Scientist: What is the target?

Colleague: A plant cysteine proteinase inhibitor, possibly just one domain of it. The site spans helices, strands and loops.

Scientist: The target sequence is MASGGWQPIVAAENDKEVEDIGKFAVEEHNKEANAGLSFVRVVGGRTQVVAGVNYDLTISARDTAGVTGTYEARVWVKAWENFKKLTSFKRLY

The starting nanobody, numbered sequentially, is QVQLQESGGGLVQPGGSLRLSCAASGLTFRIFAMGWFRQAPGKEREFVAMIIWSSGDTDYADSVKGRFTISRDNGKNTVYLQMDSLKPEDTAVYYCAAYLRRPNLIVPSLGNVSWGQGTQVTVSS

Predicted structure:
Amino acid sequence: MASGGWQPIVAAENDKEVEDIGKFAVEEHNKEANAGLSFVRVVGGRTQVVAGVNYDLTISARDTAGVTGTYEARVWVKAWENFKKLTSFKRLY
Amino acid sequence: QVQLQESGGGLVQPGGSLRLSCAASGLTFRIFAMGWFRQAPGKEREFVAMIIWSSGDTDYADSVKGRFTISRDNGKNTVYLQMDSLKPEDTAVYYCAAYLRRPNLIVPSLGNVSWGQGTQVTVSS
């Protein structure tokens, strides 16, 4: 298995469920940081099996000045509880 | 697909114990996680416990932590729920659930769940 138990998401940019998780991450970040990012797309990502699934996503999003940036977001998901939690969000470049 | 067969329900006095079993058959290689939900009369089905098939990691509802223990036997494709210190509030139909992987991924679809038929647990003096 991959180091640290992380596995790449094949064709993440075409995956509707991954897209929904990316949208959730941007929305949660906007609330927590009082930001105004607009989700553009998921660029890529990886998953890790835990007590659920950790998603580590690379997300394209546009700021309030219209500048597109690249961000890393971590979201913990437990499907059986309909639970999602943003655990990390940072700008990469 | 995956078929689930529960067993082990019954009538027990408060403070007693029961052990539920759920055996999976069919396309069992697709199982991501197995666990238990319950539904009392007039209430919505609620999460009880889940075990991740590959890692053995577990998750529990707060209301059962410390009293219920989920475990698995991978060789038999079976999950167990040991229920101790039972209370009248635990009375419900208990349903086995299996979350199935998407065909080319290691993670489940959020809505891809197989259910058992349910087994009644009644806790009454």

Colleague: All the structures and binding effects here come from computation rather than laboratory measurement.

Scientist: What do the binder substitutions Tyr99Arg and Leu110Ile do in CDR3?

Colleague: The starting design has no reliable pose, so their original contacts are unknown. The predicted effect is negative, and with the mutant also unplaced, no contacts explain it. The parent stays.

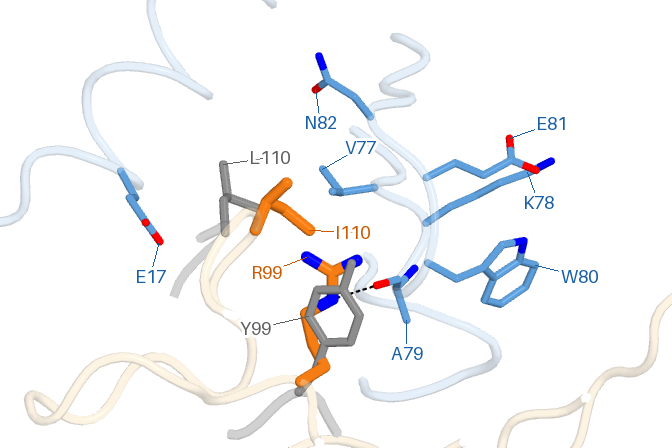
Binder Tyr99Arg and Leu110Ile, with old side chains gray, new ones orange, and target residues, including Glu17 and Trp80, blue. Here and below, any dashes link polar atoms that lie close in one sampled model; the discussion ignores those that don't recur across predictions.

Scientist: And Leu105Met, also in CDR3?

Colleague: Leu105 has no known partner either. Predicted binding is essentially unchanged and the pose remains uncertain, so we keep the parent.

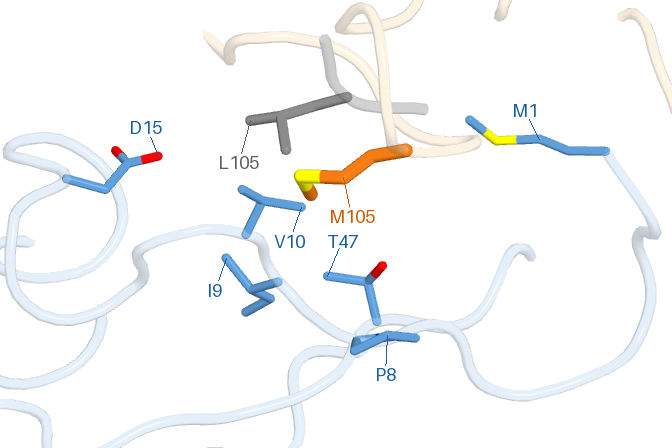
Leu105Met with target Ile9, Val10 and Asp15.

Scientist: What about Asp57Ile in CDR2?

Colleague: The aspartate's contacts are likewise unknown. This mutant is predicted to bind more tightly and becomes the parent. A pose emerges, with Ile57 against target Val50 and Ala51, a nonpolar loop that probably suits hydrocarbon better than charge.

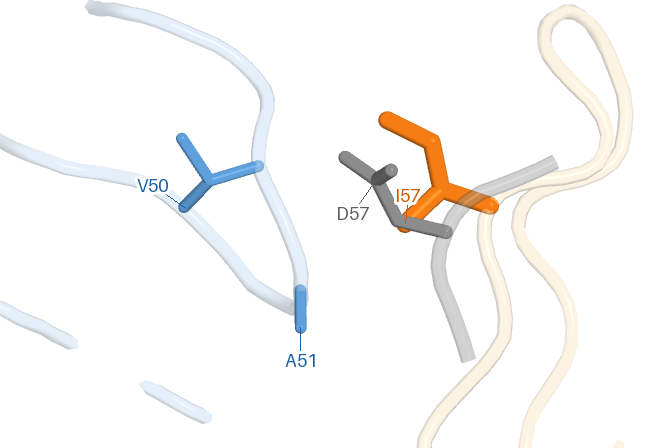
Asp57Ile with target Val50 and Ala51.

Scientist: Suppose Leu105Met comes with Gly111Lys in CDR3?

Colleague: Leu105 grazes target Val10 and Asp15, while Gly111 has no stable partner. The predicted effect is positive, and both carry forward. Met105 brushes target Ile9, and Lys111 brushes Glu17. Charge attraction may help, but neither substitution is isolated in this parent.

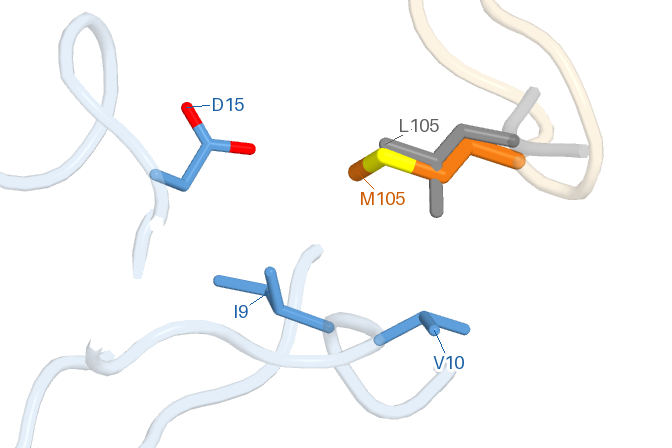
Leu105Met with target Ile9, Val10 and Asp15.

Scientist: How about Ile52Phe in CDR2 with Ser109Tyr in CDR3?

Colleague: Ile52 rests against target Trp80, and Ser109 hydrogen-bonds to Glu17. The mutant is predicted to bind far more weakly and is dropped. It has no dependable pose, perhaps because one or both rings crowd the interface.

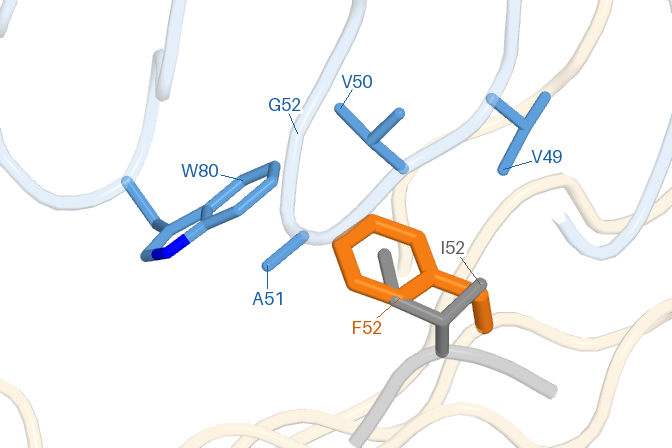
Ile52Phe with target Val49, Val50 and Trp80.

Scientist: What happens with Ile57Glu and Lys111Asp?

Colleague: Ile57 covers target Val50 and Ala51, and Lys111 just reaches Glu17. The predicted effect is strongly negative, so the parent stands. Glu57 only skims the loop, and Asp111 has no consistent contact. Acids plausibly suit neither a nonpolar patch nor an acidic neighbor.

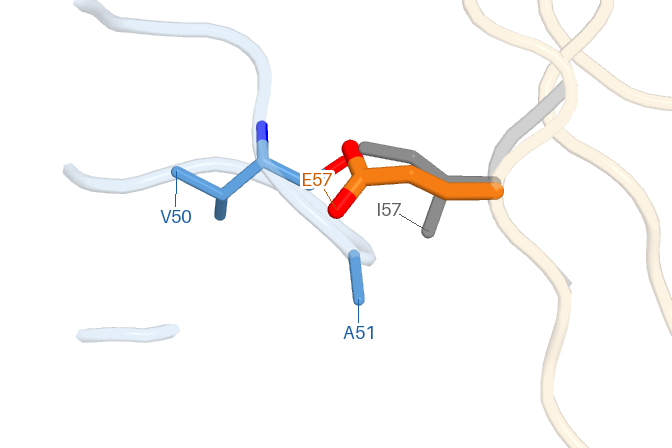
Ile57Glu with target Val50 and Ala51.

Scientist: And Ser109Arg with Leu110Val?

Colleague: Ser109 and the backbone of Leu110 hydrogen-bond to target Glu17, and the leucine leans on Glu17 and Ile21. Much weaker binding is predicted, and neither is kept. Arg109 forms a salt bridge with target Asp15 and lies against Glu17, but Val110 hardly reaches Glu17 and both hydrogen bonds disappear. Binder Arg102 loses its own bridge to Asp15, while Phe32 leaves target Trp80 and Ile106 leaves Val49. One new bridge apparently cannot repay that disruption.

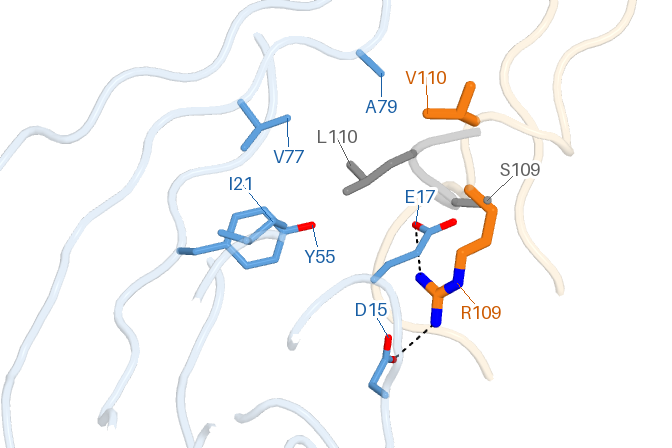
Ser109Arg and Leu110Val with target Asp15, Glu17 and Ile21.

Scientist: What does Asp59Ile do in CDR2?

Colleague: Asp59 makes a salt bridge with target Lys78 and a hydrogen bond to Trp80, though it sits near the like-charged Glu81. The predicted effect is negative, leaving the parent in place. Ile59 meets target Ala51 and Trp80, but binder Ile106 loses Val49. The branched side chain seems a poor replacement for the polar links, offering Lys78 nothing.

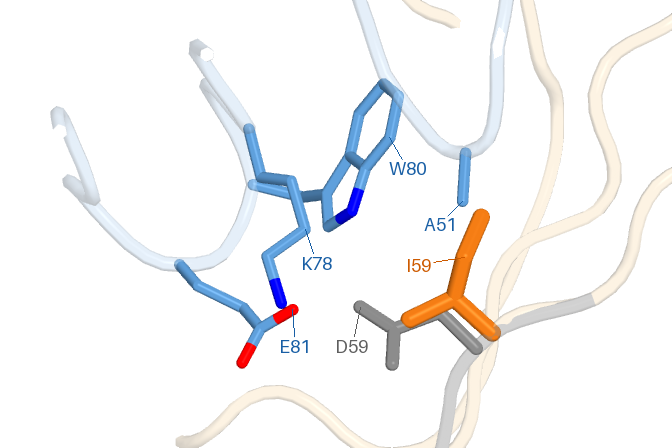
Asp59Ile with target Ala51, Lys78, Trp80 and Glu81.

Scientist: What about Phe29Ser in CDR1 with Val113Ala in CDR3?

Colleague: Neither original residue holds a contact with the target. The mutant is predicted to bind more tightly and is the new parent. The replacements make no lasting contact either, although binder Ile106 gains target Met1. The contacts don't really explain this result.

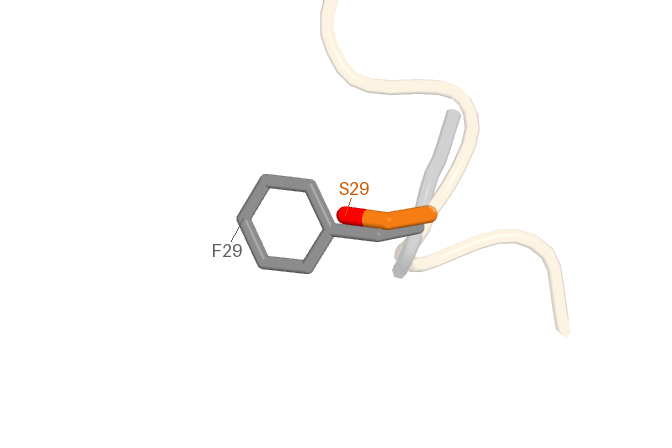
Phe29Ser, with no target residue close enough to draw.

Scientist: And Tyr99Phe with Leu110Phe?

Colleague: Tyr99 lies against target Ala79 and Trp80, and Leu110 against Glu17 and Ile21. The predicted effect is sharply negative, so both are discarded. Phe99 keeps the same partners, and binder Met105 settles against target Ile9. Phe110 retains the backbone hydrogen bond but shifts to target Val77 and Ala79. Leaving Ile21 may be the cost, though the missing tyrosine hydroxyl could also matter.

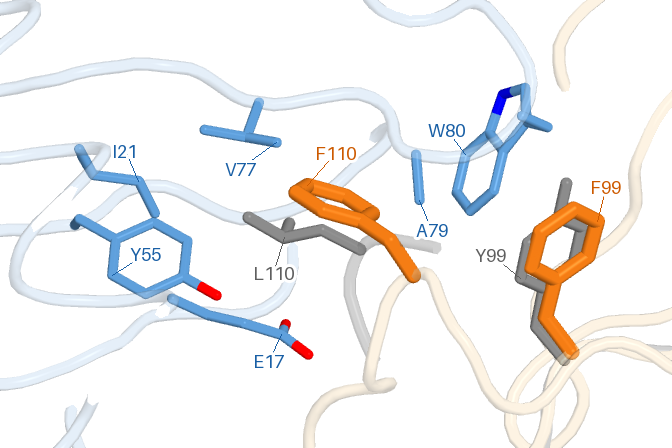
Tyr99Phe and Leu110Phe with target Glu17, Ile21, Val77, Ala79 and Trp80.

Scientist: How do Met105Leu and Ile106Pro fare in CDR3?

Colleague: Met105 lightly touches target Ile9 and Asp15, while Ile106 contacts Met1, Gln7 and Val49. The predicted effect is about neutral, and the parent stays. Leu105 nestles against Ile9, and Pro106 keeps only Gln7. Either this stretch is tolerant or the changes offset each other.

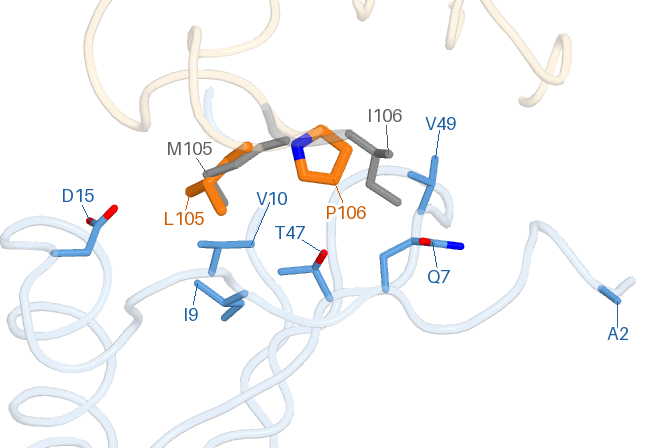
Met105Leu and Ile106Pro with target Gln7, Ile9 and Val49.

Scientist: What about Phe32Tyr in CDR1 with Ile52Val?

Colleague: Both original residues touch target Trp80, and Phe32 also meets Val49. This mutant is predicted to bind much more weakly and is set aside. Tyr32 adds target Val53 and a hydrogen bond to the Gly52 backbone, and binder Ala33 reaches Trp80. But the shorter Val52 only grazes Trp80 and the stretch from Val49 to Gly52. A snug fit may matter more than added contacts, though either substitution could be responsible.

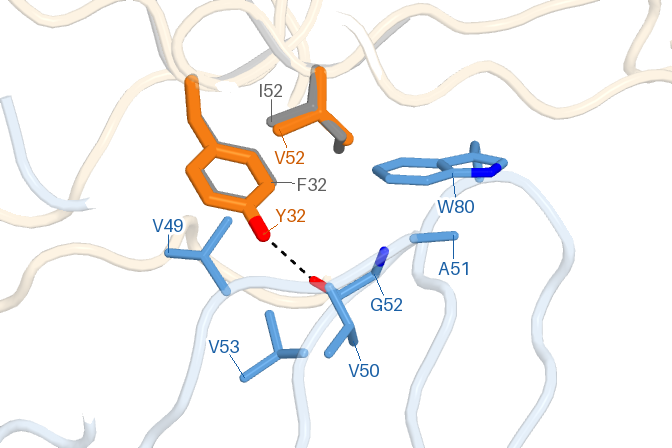
Phe32Tyr and Ile52Val with target Val49, Gly52, Val53 and Trp80.

Scientist: And Asp59Tyr alone?

Colleague: Asp59 still links to target Lys78 and Trp80. The predicted effect is strongly negative, so the parent remains. The binder can no longer be placed reliably, suggesting that a bulky, rigid ring fits badly here.

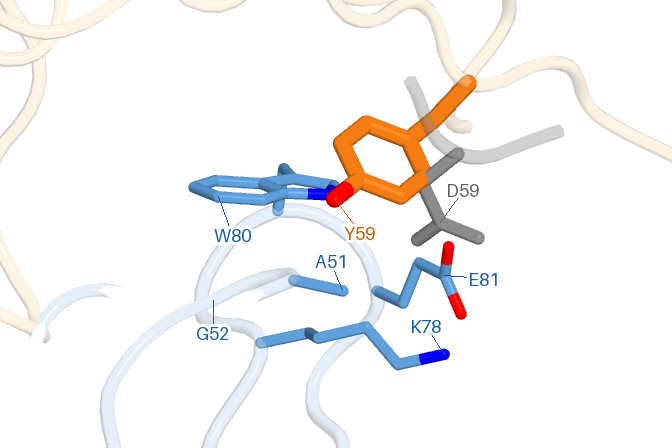
Asp59Tyr with target Lys78, Trp80 and Glu81.

Scientist: What do Arg102His and Asn104Gly do in CDR3?

Colleague: Arg102 forms salt bridges with target Asp15 and Glu17, and Asn104 skims Val10. Predicted binding is far weaker, and neither carries forward. His102 manages only a hydrogen bond to Glu17, and Gly104 has no regular partner. Binder Lys111 gains a bridge to target Asp20 and Leu110 reaches Val77, while Ile106 loses Met1. Shorter, mostly neutral histidine probably cannot serve both acids, and glycine may also loosen the loop.

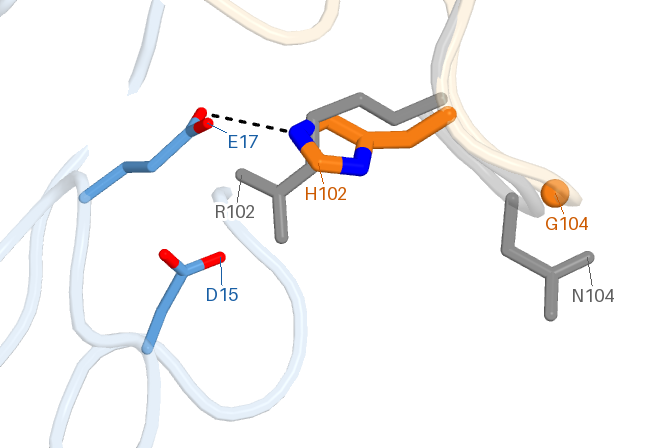
Arg102His and Asn104Gly with target Asp15 and Glu17.

Scientist: How about Phe32Leu with Leu110Tyr?

Colleague: Phe32 sits against target Val49 and Trp80, and Leu110 against Glu17 and Ile21. The prediction is a large negative effect, so we stay with the parent. Leu32 keeps only Val49, while Tyr110 holds the backbone hydrogen bond but moves to target Val77. Binder Arg102 presses closer to Glu17, and Ile106 loses Met1. Giving up nonpolar contact with Trp80 and Ile21 is a plausible cause.

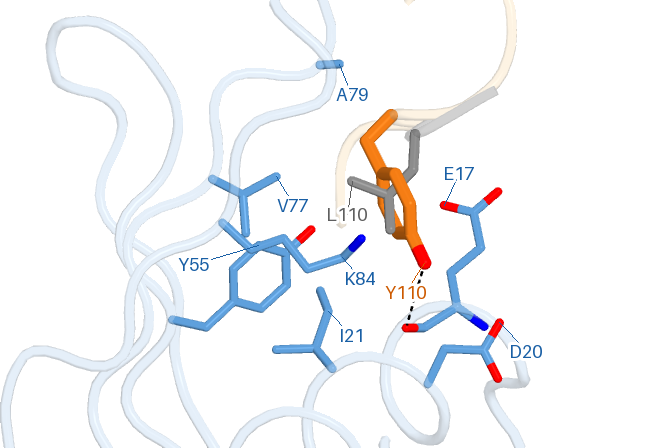
Leu110Tyr with target Glu17, Ile21 and Val77.

Scientist: And Asp59Met with Ile106Asp?

Colleague: Asp59 has its polar links to target Lys78 and Trp80, near Glu81, and Ile106 touches Met1, Gln7 and Val49. The mutant is predicted to bind more tightly and becomes the parent. Met59 lies along Ala51, Lys78 and Trp80, Asp106 keeps only Gln7, and binder Ala33 gains Trp80. Flexible, unbranched methionine may fit where isoleucine and tyrosine do not, while removing repulsion from Glu81. Still, its share cannot be separated from that of Asp106.

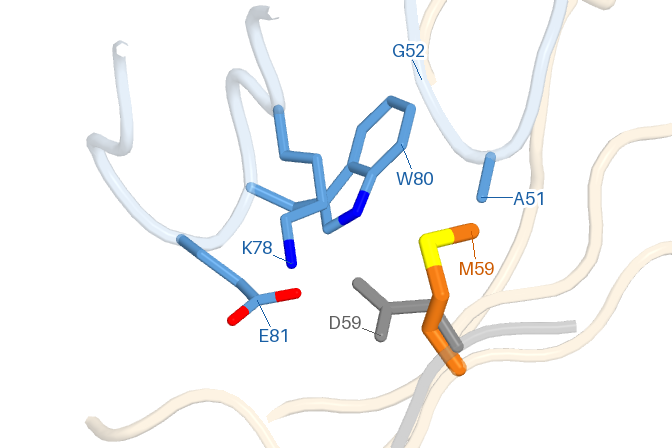
Asp59Met with target Ala51, Lys78, Trp80 and Glu81.

Scientist: Which design is best overall?

Colleague: That last mutant, which has a confidently modelled interface and is predicted to bind far more tightly than the start. It carries Phe29Ser, Asp57Ile, Asp59Met, Leu105Met, Ile106Asp, Gly111Lys and Val113Ala.

Its sequence is QVQLQESGGGLVQPGGSLRLSCAASGLTSRIFAMGWFRQAPGKEREFVAMIIWSSGITMYADSVKGRFTISRDNGKNTVYLQMDSLKPEDTAVYYCAAYLRRPNMDVPSLKNASWGQGTQVTVSS

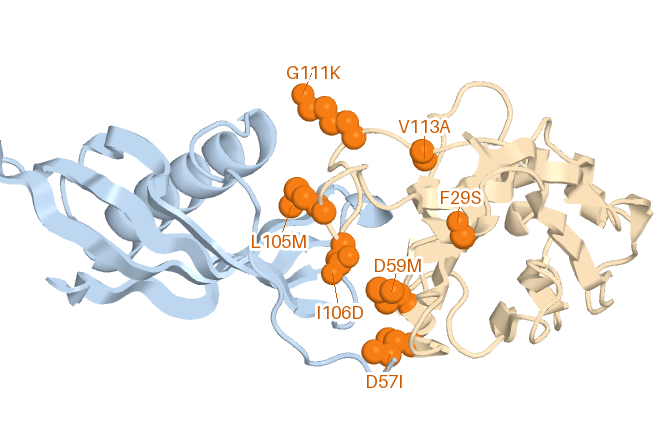
The whole final complex, with the target pale blue, the binder pale orange and side chains that differ from the start as orange spheres.

Scientist: So what does this target want from a binder?

Colleague: The predictions favor a close-fitting, largely nonpolar cradle for target Trp80, built from binder Phe32, Ala33, Met50, Ile52, Met59 and Tyr99, plus framework Phe37 and Phe47. Beside it, they favor hydrocarbon at binder position 57 against target Ala51, while binder Val107 covers Thr47 and Val53.

At target Asp15 and Glu17, they favor a long, positive side chain at binder position 102, a small hydrogen-bonding one at 109, and leucine at 110, which reaches target Ile21. Binder positions 105 and 106 look more forgiving.

They argue against acids at binder positions 57 and 111, isoleucine or tyrosine at 59, and reshaping 32, 52, 109 or 110. Apart from position 59, those warnings come from paired substitutions, so the blame on any single residue is tentative.